# Design review: a helical minibinder against a DUF2750 protein

The surface under review belongs to a DUF2750 domain-containing protein from Chitinophagaceae, and the sequence used may represent a single domain of it. The site spans parts of two helices, several strands and their adjoining loops, and it mixes aromatic and aliphatic side chains with charged ones. The binder was a helical miniprotein of 93 residues.

Target sequence: MRITEKEIENVLKLDPFERYKYLIKRVADTQVMYALKLGSEWAIADIDENKVFSIWSAREFALLNATGVWETYDAVEINLDFFEKAIMPLLESNGFLLNVFSINNRSGFVVELDEFIRDLNDELRNYE

Starting binder sequence: SEEERKFEEIAKEILVELFEEVVKEVLEEGKDYEEDEIFDVAALRAKKRLLEKLLEIEGNPSLRSKLKAAIQRVAMRYPGDLYKILREVLAAQ

The predicted pose of the binder on its target:
Amino acid sequence: MRITEKEIENVLKLDPFERYKYLIKRVADTQVMYALKLGSEWAIADIDENKVFSIWSAREFALLNATGVWETYDAVEINLDFFEKAIMPLLESNGFLLNVFSINNRSGFVVELDEFIRDLNDELRNYE
Amino acid sequence: SEEERKFEEIAKEILVELFEEVVKEVLEEGKDYEEDEIFDVAALRAKKRLLEKLLEIEGNPSLRSKLKAAIQRVAMRYPGDLYKILREVLAAQ
């Protein structure tokens, strides 16, 4: 999937809840999301004493956030099967929350895994 | 359903009140947060507090998942209202 520079500009102006809704729609449509990884280590951040796993709707958005301590991280595509089989167990076993669509060292919308799965499944029903 | 709509209206009012309270608490902690970070922390805490209040009132822990989903739908539906409150509290500082 390719997104235009204009779409990038418009999405980056949205507040965190609006970016979350955008991500849900894009992931339901494309069946993939993106995260940052270096070797075997996923990009993990801290918000309010919680560890969070960051995700984005497109490679371009993930790469925009490969800054600071994540400067050497690569954007990795996560399809829904890999998310279910590898990422969900990782989040559950570590008690990580999802940080959805952070931008430029600002947090995204933080949700629990079960909340994210419920919202994604609700949107996926639109494609059945 | 009509019951879900009534619940969402009540939950929205309580969530807005909790969010305002939590924003003030976050500001009192003195951490150097940006506006979006204050929003995320306050929204996360306010949703948790609303959930705990509703579970206490209902007295039925099996409703936890259903209530979490309902609170999330309310939060997703009214982000502008929450951002307006955040900006009002920040302007009052």

On the target, the helical parts of the site comprised P16, F17 and Y20 in one stretch and D114, E115, R118 and D119 in another. Strands supplied I47, N50, L97 and F109 to V111, and loops supplied D48, N105 to G108 and E112.

All structures and changes in binding described here were predicted by computer, and none was measured experimentally. Each mutant carried one substitution and was compared with the template, meaning the best design up to that point.

## Binder helices 2 and 3 and the preceding loop

The starting design served as the first template. It could not be placed reliably on the target, so none of its residues had assignable contacts.

The first mutant, A43->E, replaced a small side chain in binder helix 2 with a longer, acidic one. It was predicted to bind more weakly. Its placement was also uncertain, leaving no contacts to explain the result.

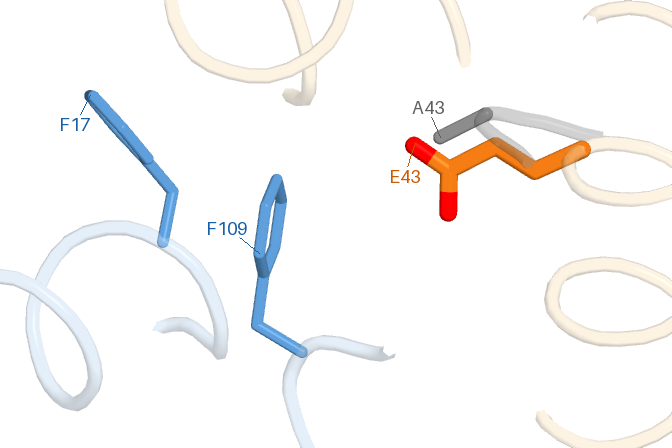
A43->E is shown with target F17 and F109, with the old side chain in gray, the new one in orange and target residues in blue. Only one of the repeated predictions is pictured each time, with dashes for its possible hydrogen bonds; the text counts only contacts that most of the models share.

In helix 3, K68->R kept the positive charge but spread it over a guanidinium group. The substitution was computed to be unfavorable, and no dependable binding mode emerged.

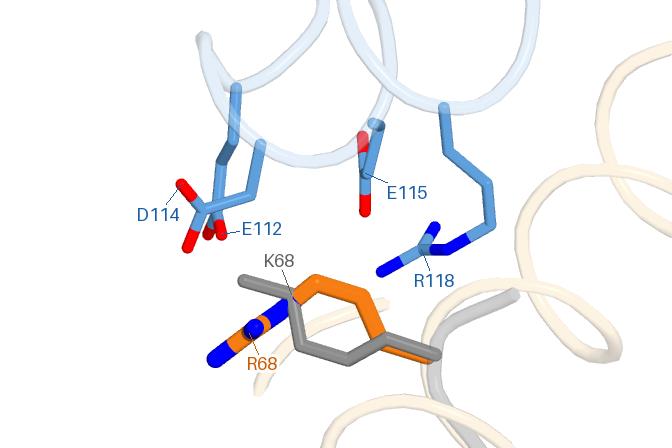
K68->R is shown with target E112, D114, E115 and R118.

V41->W exchanged a compact, branched side chain in helix 2 for a large aromatic one. This mutant was expected to be a weaker binder. Whether the ring reached the target could not be established.

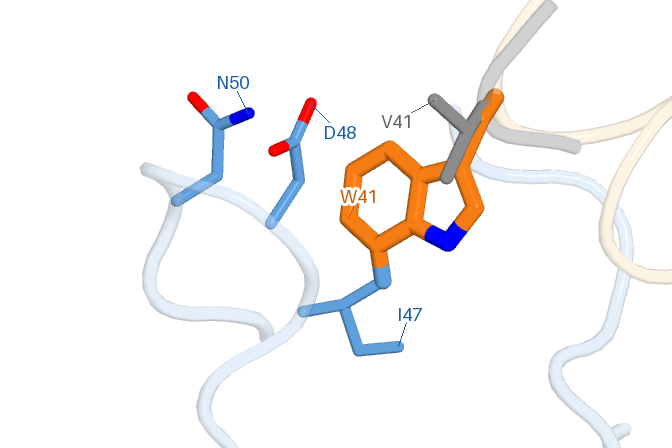
V41->W is shown with target I47, D48 and N50.

K68->E reversed the charge at binder position 68 and was predicted to impair binding. The complex remained ill defined, and since arginine had also fared worse than lysine, charge alone could not account for both results.

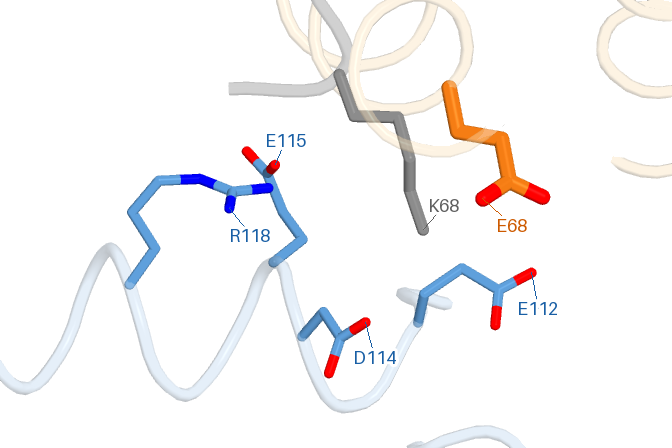
K68->E is shown with target E112, D114, E115 and R118.

A69->W put a bulky indole on helix 3 where there had been only a methyl group. Weaker binding was predicted, with no trustworthy geometry to suggest why.

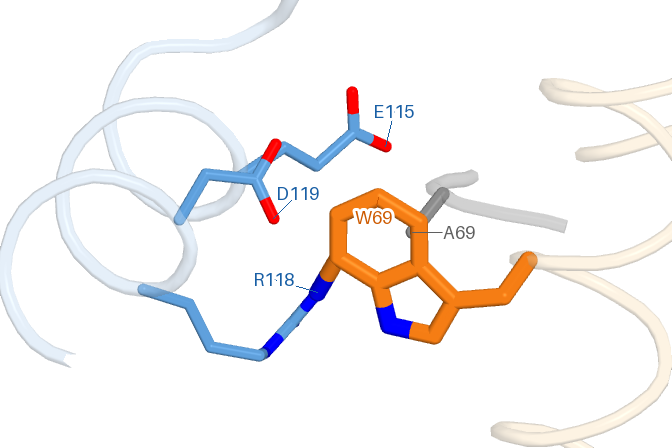
A69->W is shown with target E115, R118 and D119, with the old binder laid onto the new pose.

V41->L kept this helix 2 position aliphatic while lengthening it by a carbon. Although leucine generally suits helices better than valine, the change was computed to be unfavorable. The binder's location stayed unresolved.

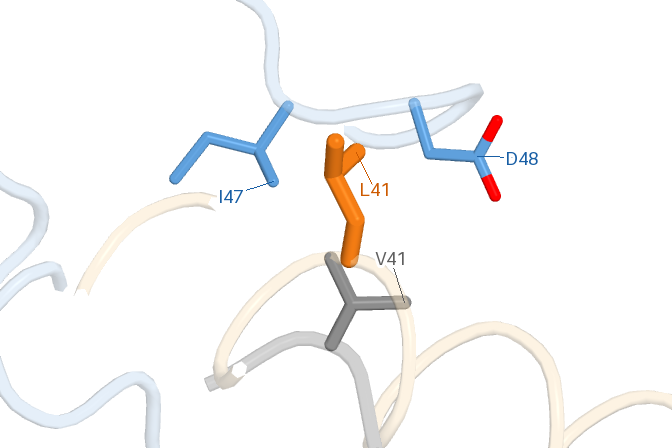
V41->L is shown with target I47 and D48.

Further along helix 2, K48->R swapped one basic residue for another. The mutant was predicted to bind more weakly, and no partner could be assigned to the arginine.

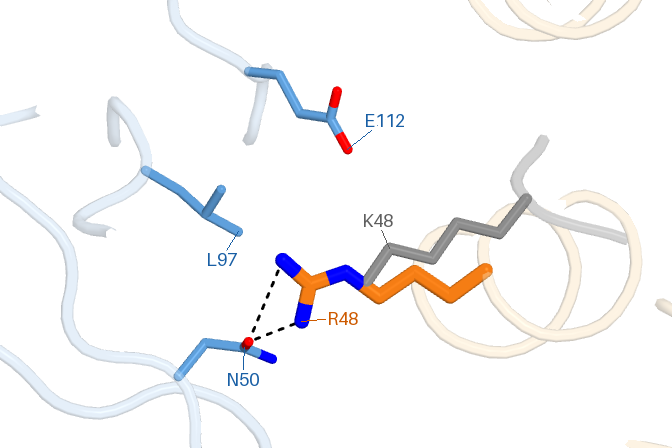
Binder K48->R is shown with target N50, L97 and E112.

K31->F replaced a flexible, charged residue in the loop before helix 2 with an aromatic one. This was expected to give a weaker binder, again without a settled orientation on the target.

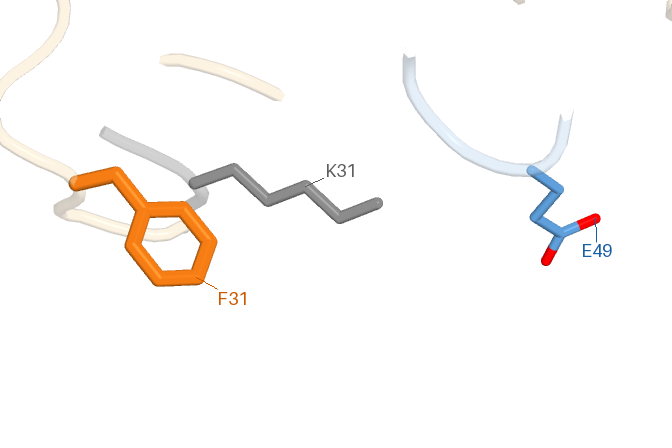
K31->F is shown with target E49.

P79->K removed a proline from helix 3, restoring a backbone NH and adding a positive charge. It was predicted to impair binding. Proline often strains a helix, but replacing it with lysine did not yield a well-defined complex.

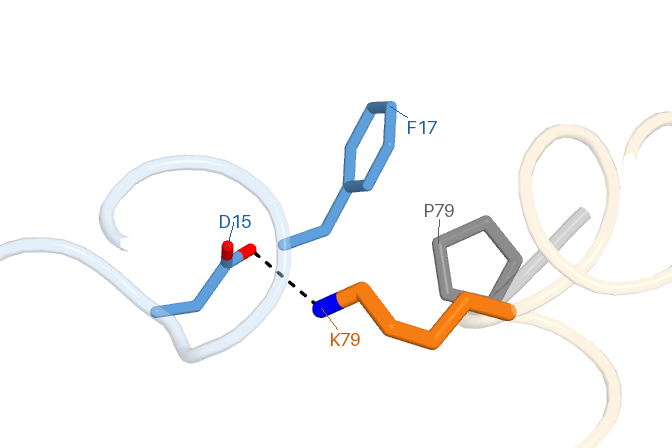
P79->K is shown with target D15 and F17, with the old binder laid onto the new pose.

K48->F traded a charge on binder helix 2 for a hydrophobic ring. The trade was computed to be unfavorable, and the modelled arrangement was too doubtful to interpret.

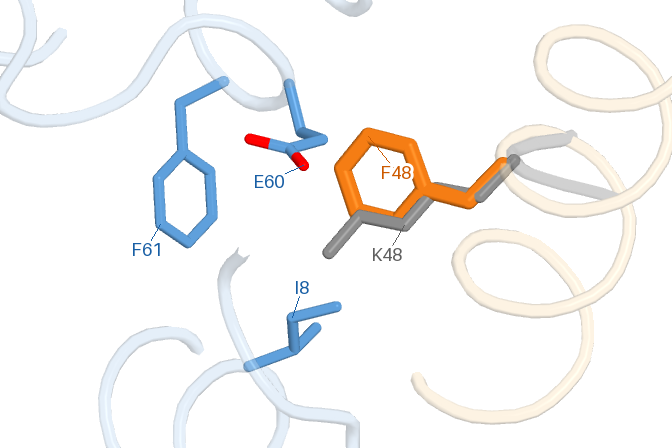
Binder K48->F is shown with target I8, E60 and F61, with the old binder laid onto the new pose.

Q72->L turned a polar amide in helix 3 into a nonpolar side chain of similar size. The prediction was for weaker binding, and the leucine's surroundings remained uncertain.

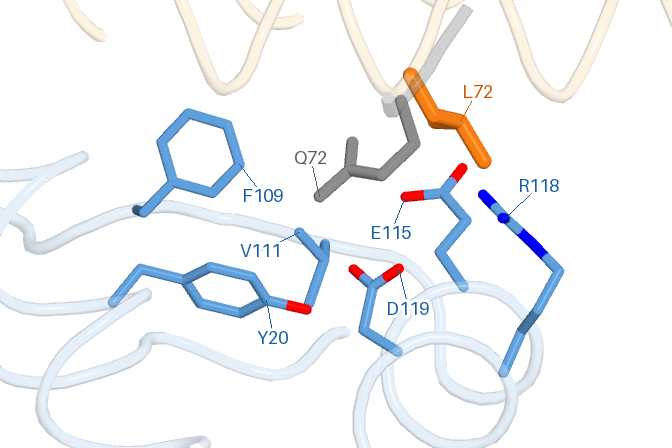
Q72->L is shown with target Y20, F109, V111, E115, R118 and D119.

K68->Y placed a neutral aromatic residue at binder position 68. Like the arginine and glutamate mutants, it was expected to be a weaker binder, and it offered no reliable structural explanation.

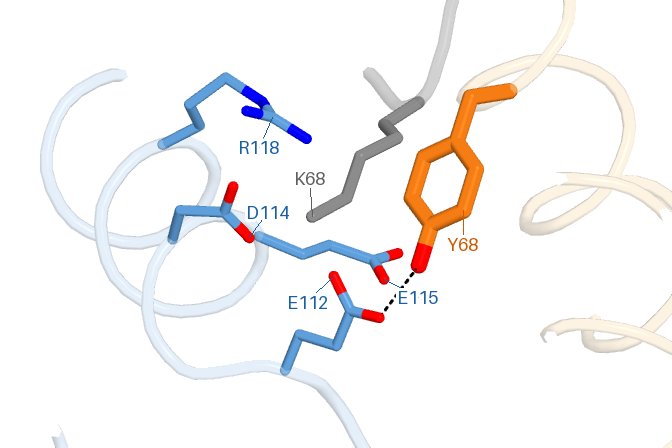
K68->Y is shown with target E112, D114, E115 and R118.

K48->T introduced a short, branched, polar residue into helix 2. It was predicted to impair binding, as arginine and phenylalanine had been at this position, and the docking stayed ambiguous. The starting design therefore remained the template.

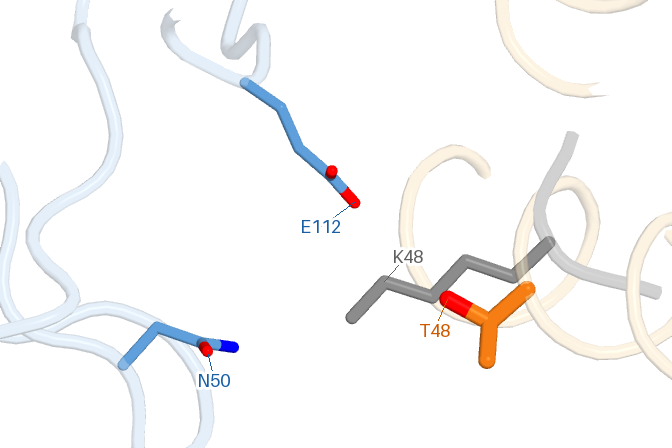
Binder K48->T is shown with target N50 and E112.

## The target strand at V110 and the neighboring aromatic patch

D40->Q replaced an acidic residue in binder helix 2, whose contacts were unknown, with a longer, neutral amide. This mutant was predicted to bind more tightly and became the template.

The binder could now be placed with confidence. Its Q40 formed hydrogen bonds to the backbone of target G108 and V110 and rested against target F109 and V110. An amide can both donate and accept hydrogen bonds, whereas a charged aspartate can only accept them and is costly to strip of water. That difference probably made glutamine a better match for exposed backbone bordered by hydrophobic side chains.

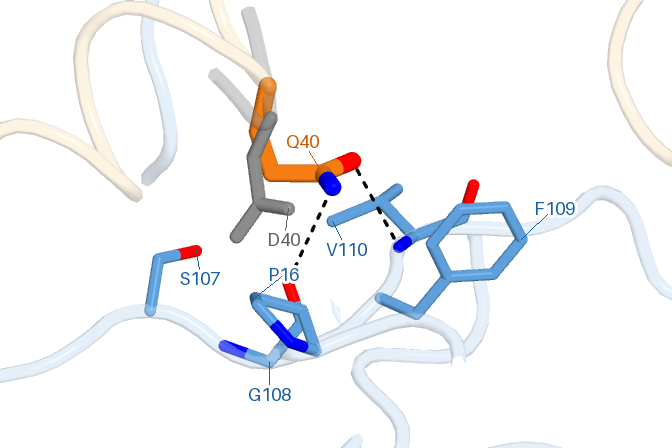
D40->Q is shown with target P16, S107, G108, F109 and V110.

P79->V altered the helix 3 proline, which in the new template lay against target F17. The substitution was computed to be strongly favorable and was carried forward with Q40.

Valine kept the contact with target F17 and also reached target F109. Elsewhere, binder K68 came to touch target E112 and formed a salt bridge with it, while binder Q72 lost its hydrogen bond to that residue. Binder R73 also ended up near the similarly charged target R118.

The large predicted gain plausibly came from fitting a compact hydrophobic group against both phenylalanines, perhaps helped by the new salt bridge. Lysine had removed the proline too, without benefit, which suggested that the nature of the replacement mattered. That comparison was imperfect, however, because the lysine mutant still carried D40.

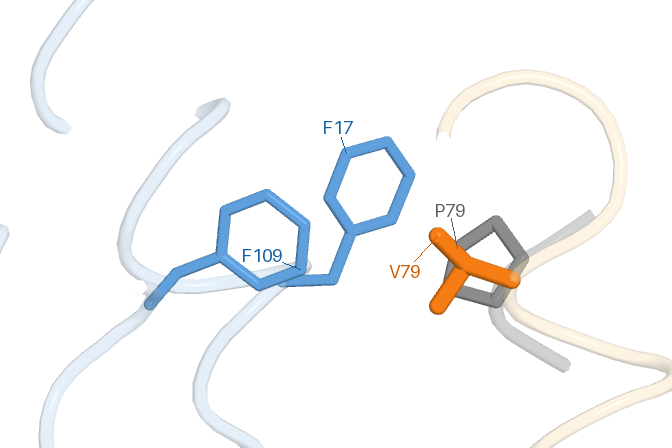
P79->V is shown with target F17 and F109.

Q40->N shortened the side chain that had bonded to the backbone of target G108 and V110 and leaned on target F109 and V110. The mutant was expected to be a stronger binder, so the template now carried N40 and V79.

Asparagine preserved the backbone hydrogen bonds and the contact with target V110, gave up target F109, and added a hydrogen bond to target S107. Binder E34 gained a salt bridge with target R106, and binder V41 met target I47. Against this, binder E29 approached target D48, another acid, and close packing was lost between binder L44 and target V110 and between binder K68 and target E112. The shorter amide may have seated helix 2 better against the target loop while keeping the chemistry that distinguished glutamine from aspartate.

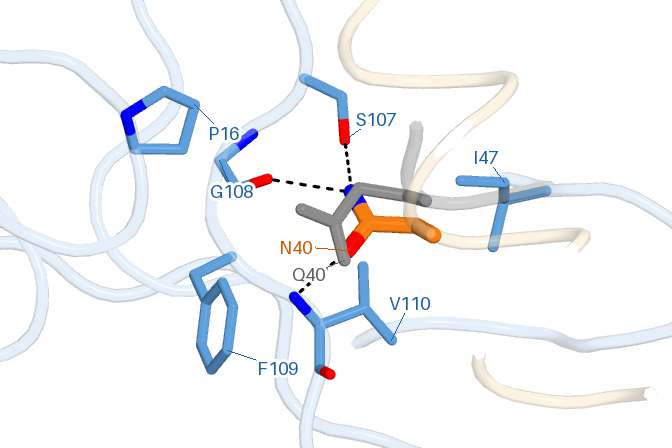
Q40->N is shown with target P16, I47, S107, G108, F109 and V110.

## The flanks around target R118 and I47

Q72->K added a positive charge to helix 3, where the glutamine had made hydrogen bonds to target D114 and R118 and lain alongside target E115. Predicted binding was essentially unchanged, and the template was kept.

Lysine formed salt bridges with target E112 and D114 and sat against target E112 and E115. Binder R87 gained a salt bridge with target D15, and binder E29 was no longer close to target D48. However, binder K47 lost its salt bridge with target E115, and binder M76 lost contact with target Y20. The gains and losses apparently cancelled. Together with the earlier leucine mutant, made on a different template, this hinted that the position suited a long polar side chain, charged or not.

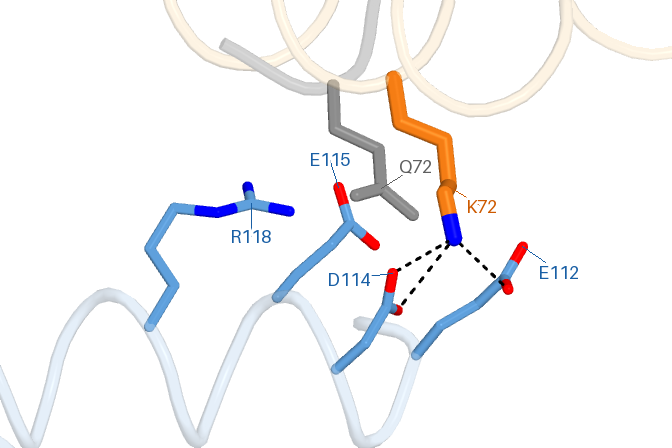
Q72->K is shown with target E112, D114, E115 and R118.

E37->L put a hydrophobic residue in place of a helix 2 glutamate that had rested on target I47. The substitution was computed to be about neutral and was not retained.

Leucine touched both I47 and S107 of the target, but binder V41 lost its own contact with target I47. One hydrophobic contact may simply have replaced another.

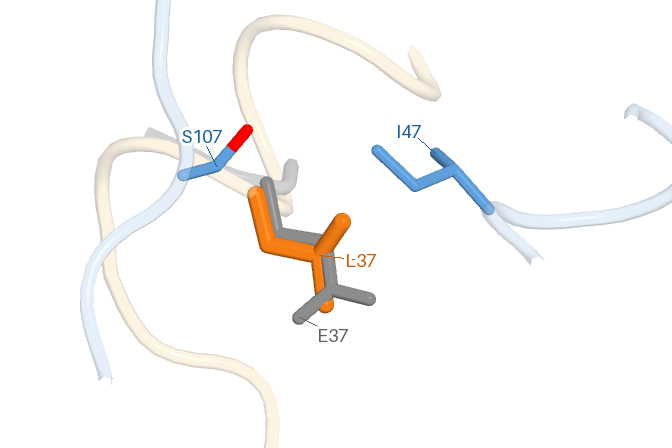
E37->L is shown with target I47 and S107.

A69->E lengthened a helix 3 residue that had only grazed target R118 and made it acidic. The mutant was expected to bind about as well as the template, which stayed in place.

Glutamate lay against target R118 and formed a salt bridge with it. Binder Q72 also gained a hydrogen bond to target E112, and binder R87 paired with target D15. These added contacts did not explain the flat result, although exposed ion pairs often return little more than the cost of displacing water and immobilizing side chains.

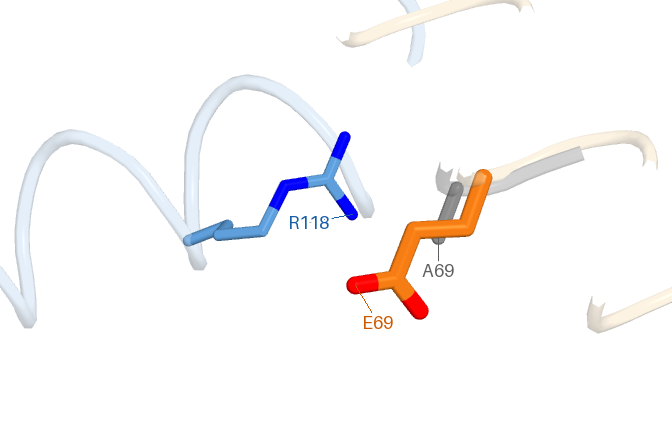
A69->E is shown with target R118.

## The interface as a whole

The best design overall was D40->N + P79->V. It was predicted to bind far more tightly than the starting design, and its interface was modelled with confidence.

Final binder sequence: SEEERKFEEIAKEILVELFEEVVKEVLEEGKDYEEDEIFNVAALRAKKRLLEKLLEIEGNPSLRSKLKAAIQRVAMRYVGDLYKILREVLAAQ

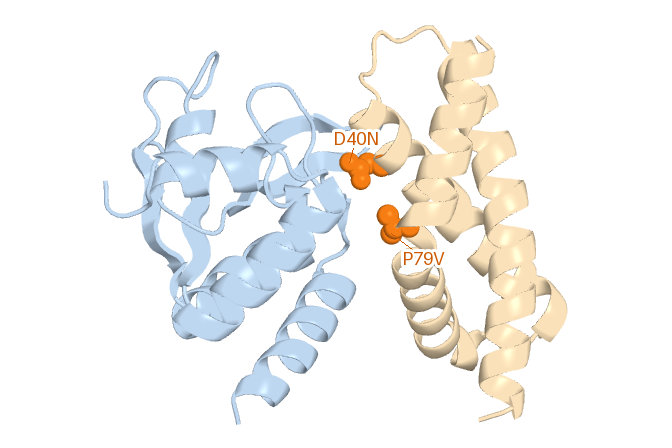
The whole final complex is shown with the target in pale blue, the binder in pale orange and the side chains of D40->N + P79->V as orange spheres.

The predictions favored two features above all. One was a neutral amide at binder position 40, able to hydrogen bond with the backbone of target G108 and V110; asparagine, which also reached target S107, was preferred to glutamine. The other was a compact hydrophobic residue at binder position 79, against target F17 and F109. Binder M76 and F39 shared that aromatic patch and binder L44 covered target L97, although none of these was varied.

Around this center, the modelled interface paired opposite charges. Binder E34 and D36 met target R106, binder R45 met target D48, binder K47 met target E115, and binder K68 met target E112 and D114. Further salt bridges from binder positions 69 or 72 brought no predicted gain, nor did leucine at 37. The like-charge pairings of binder E29 with target D48 and binder R73 with target R118 were never tested directly.

The predictions argued most clearly against aspartate at binder position 40 and proline at 79. They also disfavored lysine at 79, leucine at 72, tryptophan at 69, glutamate at 43, larger hydrophobic residues at 41, phenylalanine at 31, and every replacement tried for binder K48 and K68. Those results came from complexes of uncertain geometry and deserve less weight. Overall, the predictions favored a binder that offered a short amide to the target's exposed backbone and a small hydrophobic side chain to its phenylalanines, with polar residues facing the charged rim.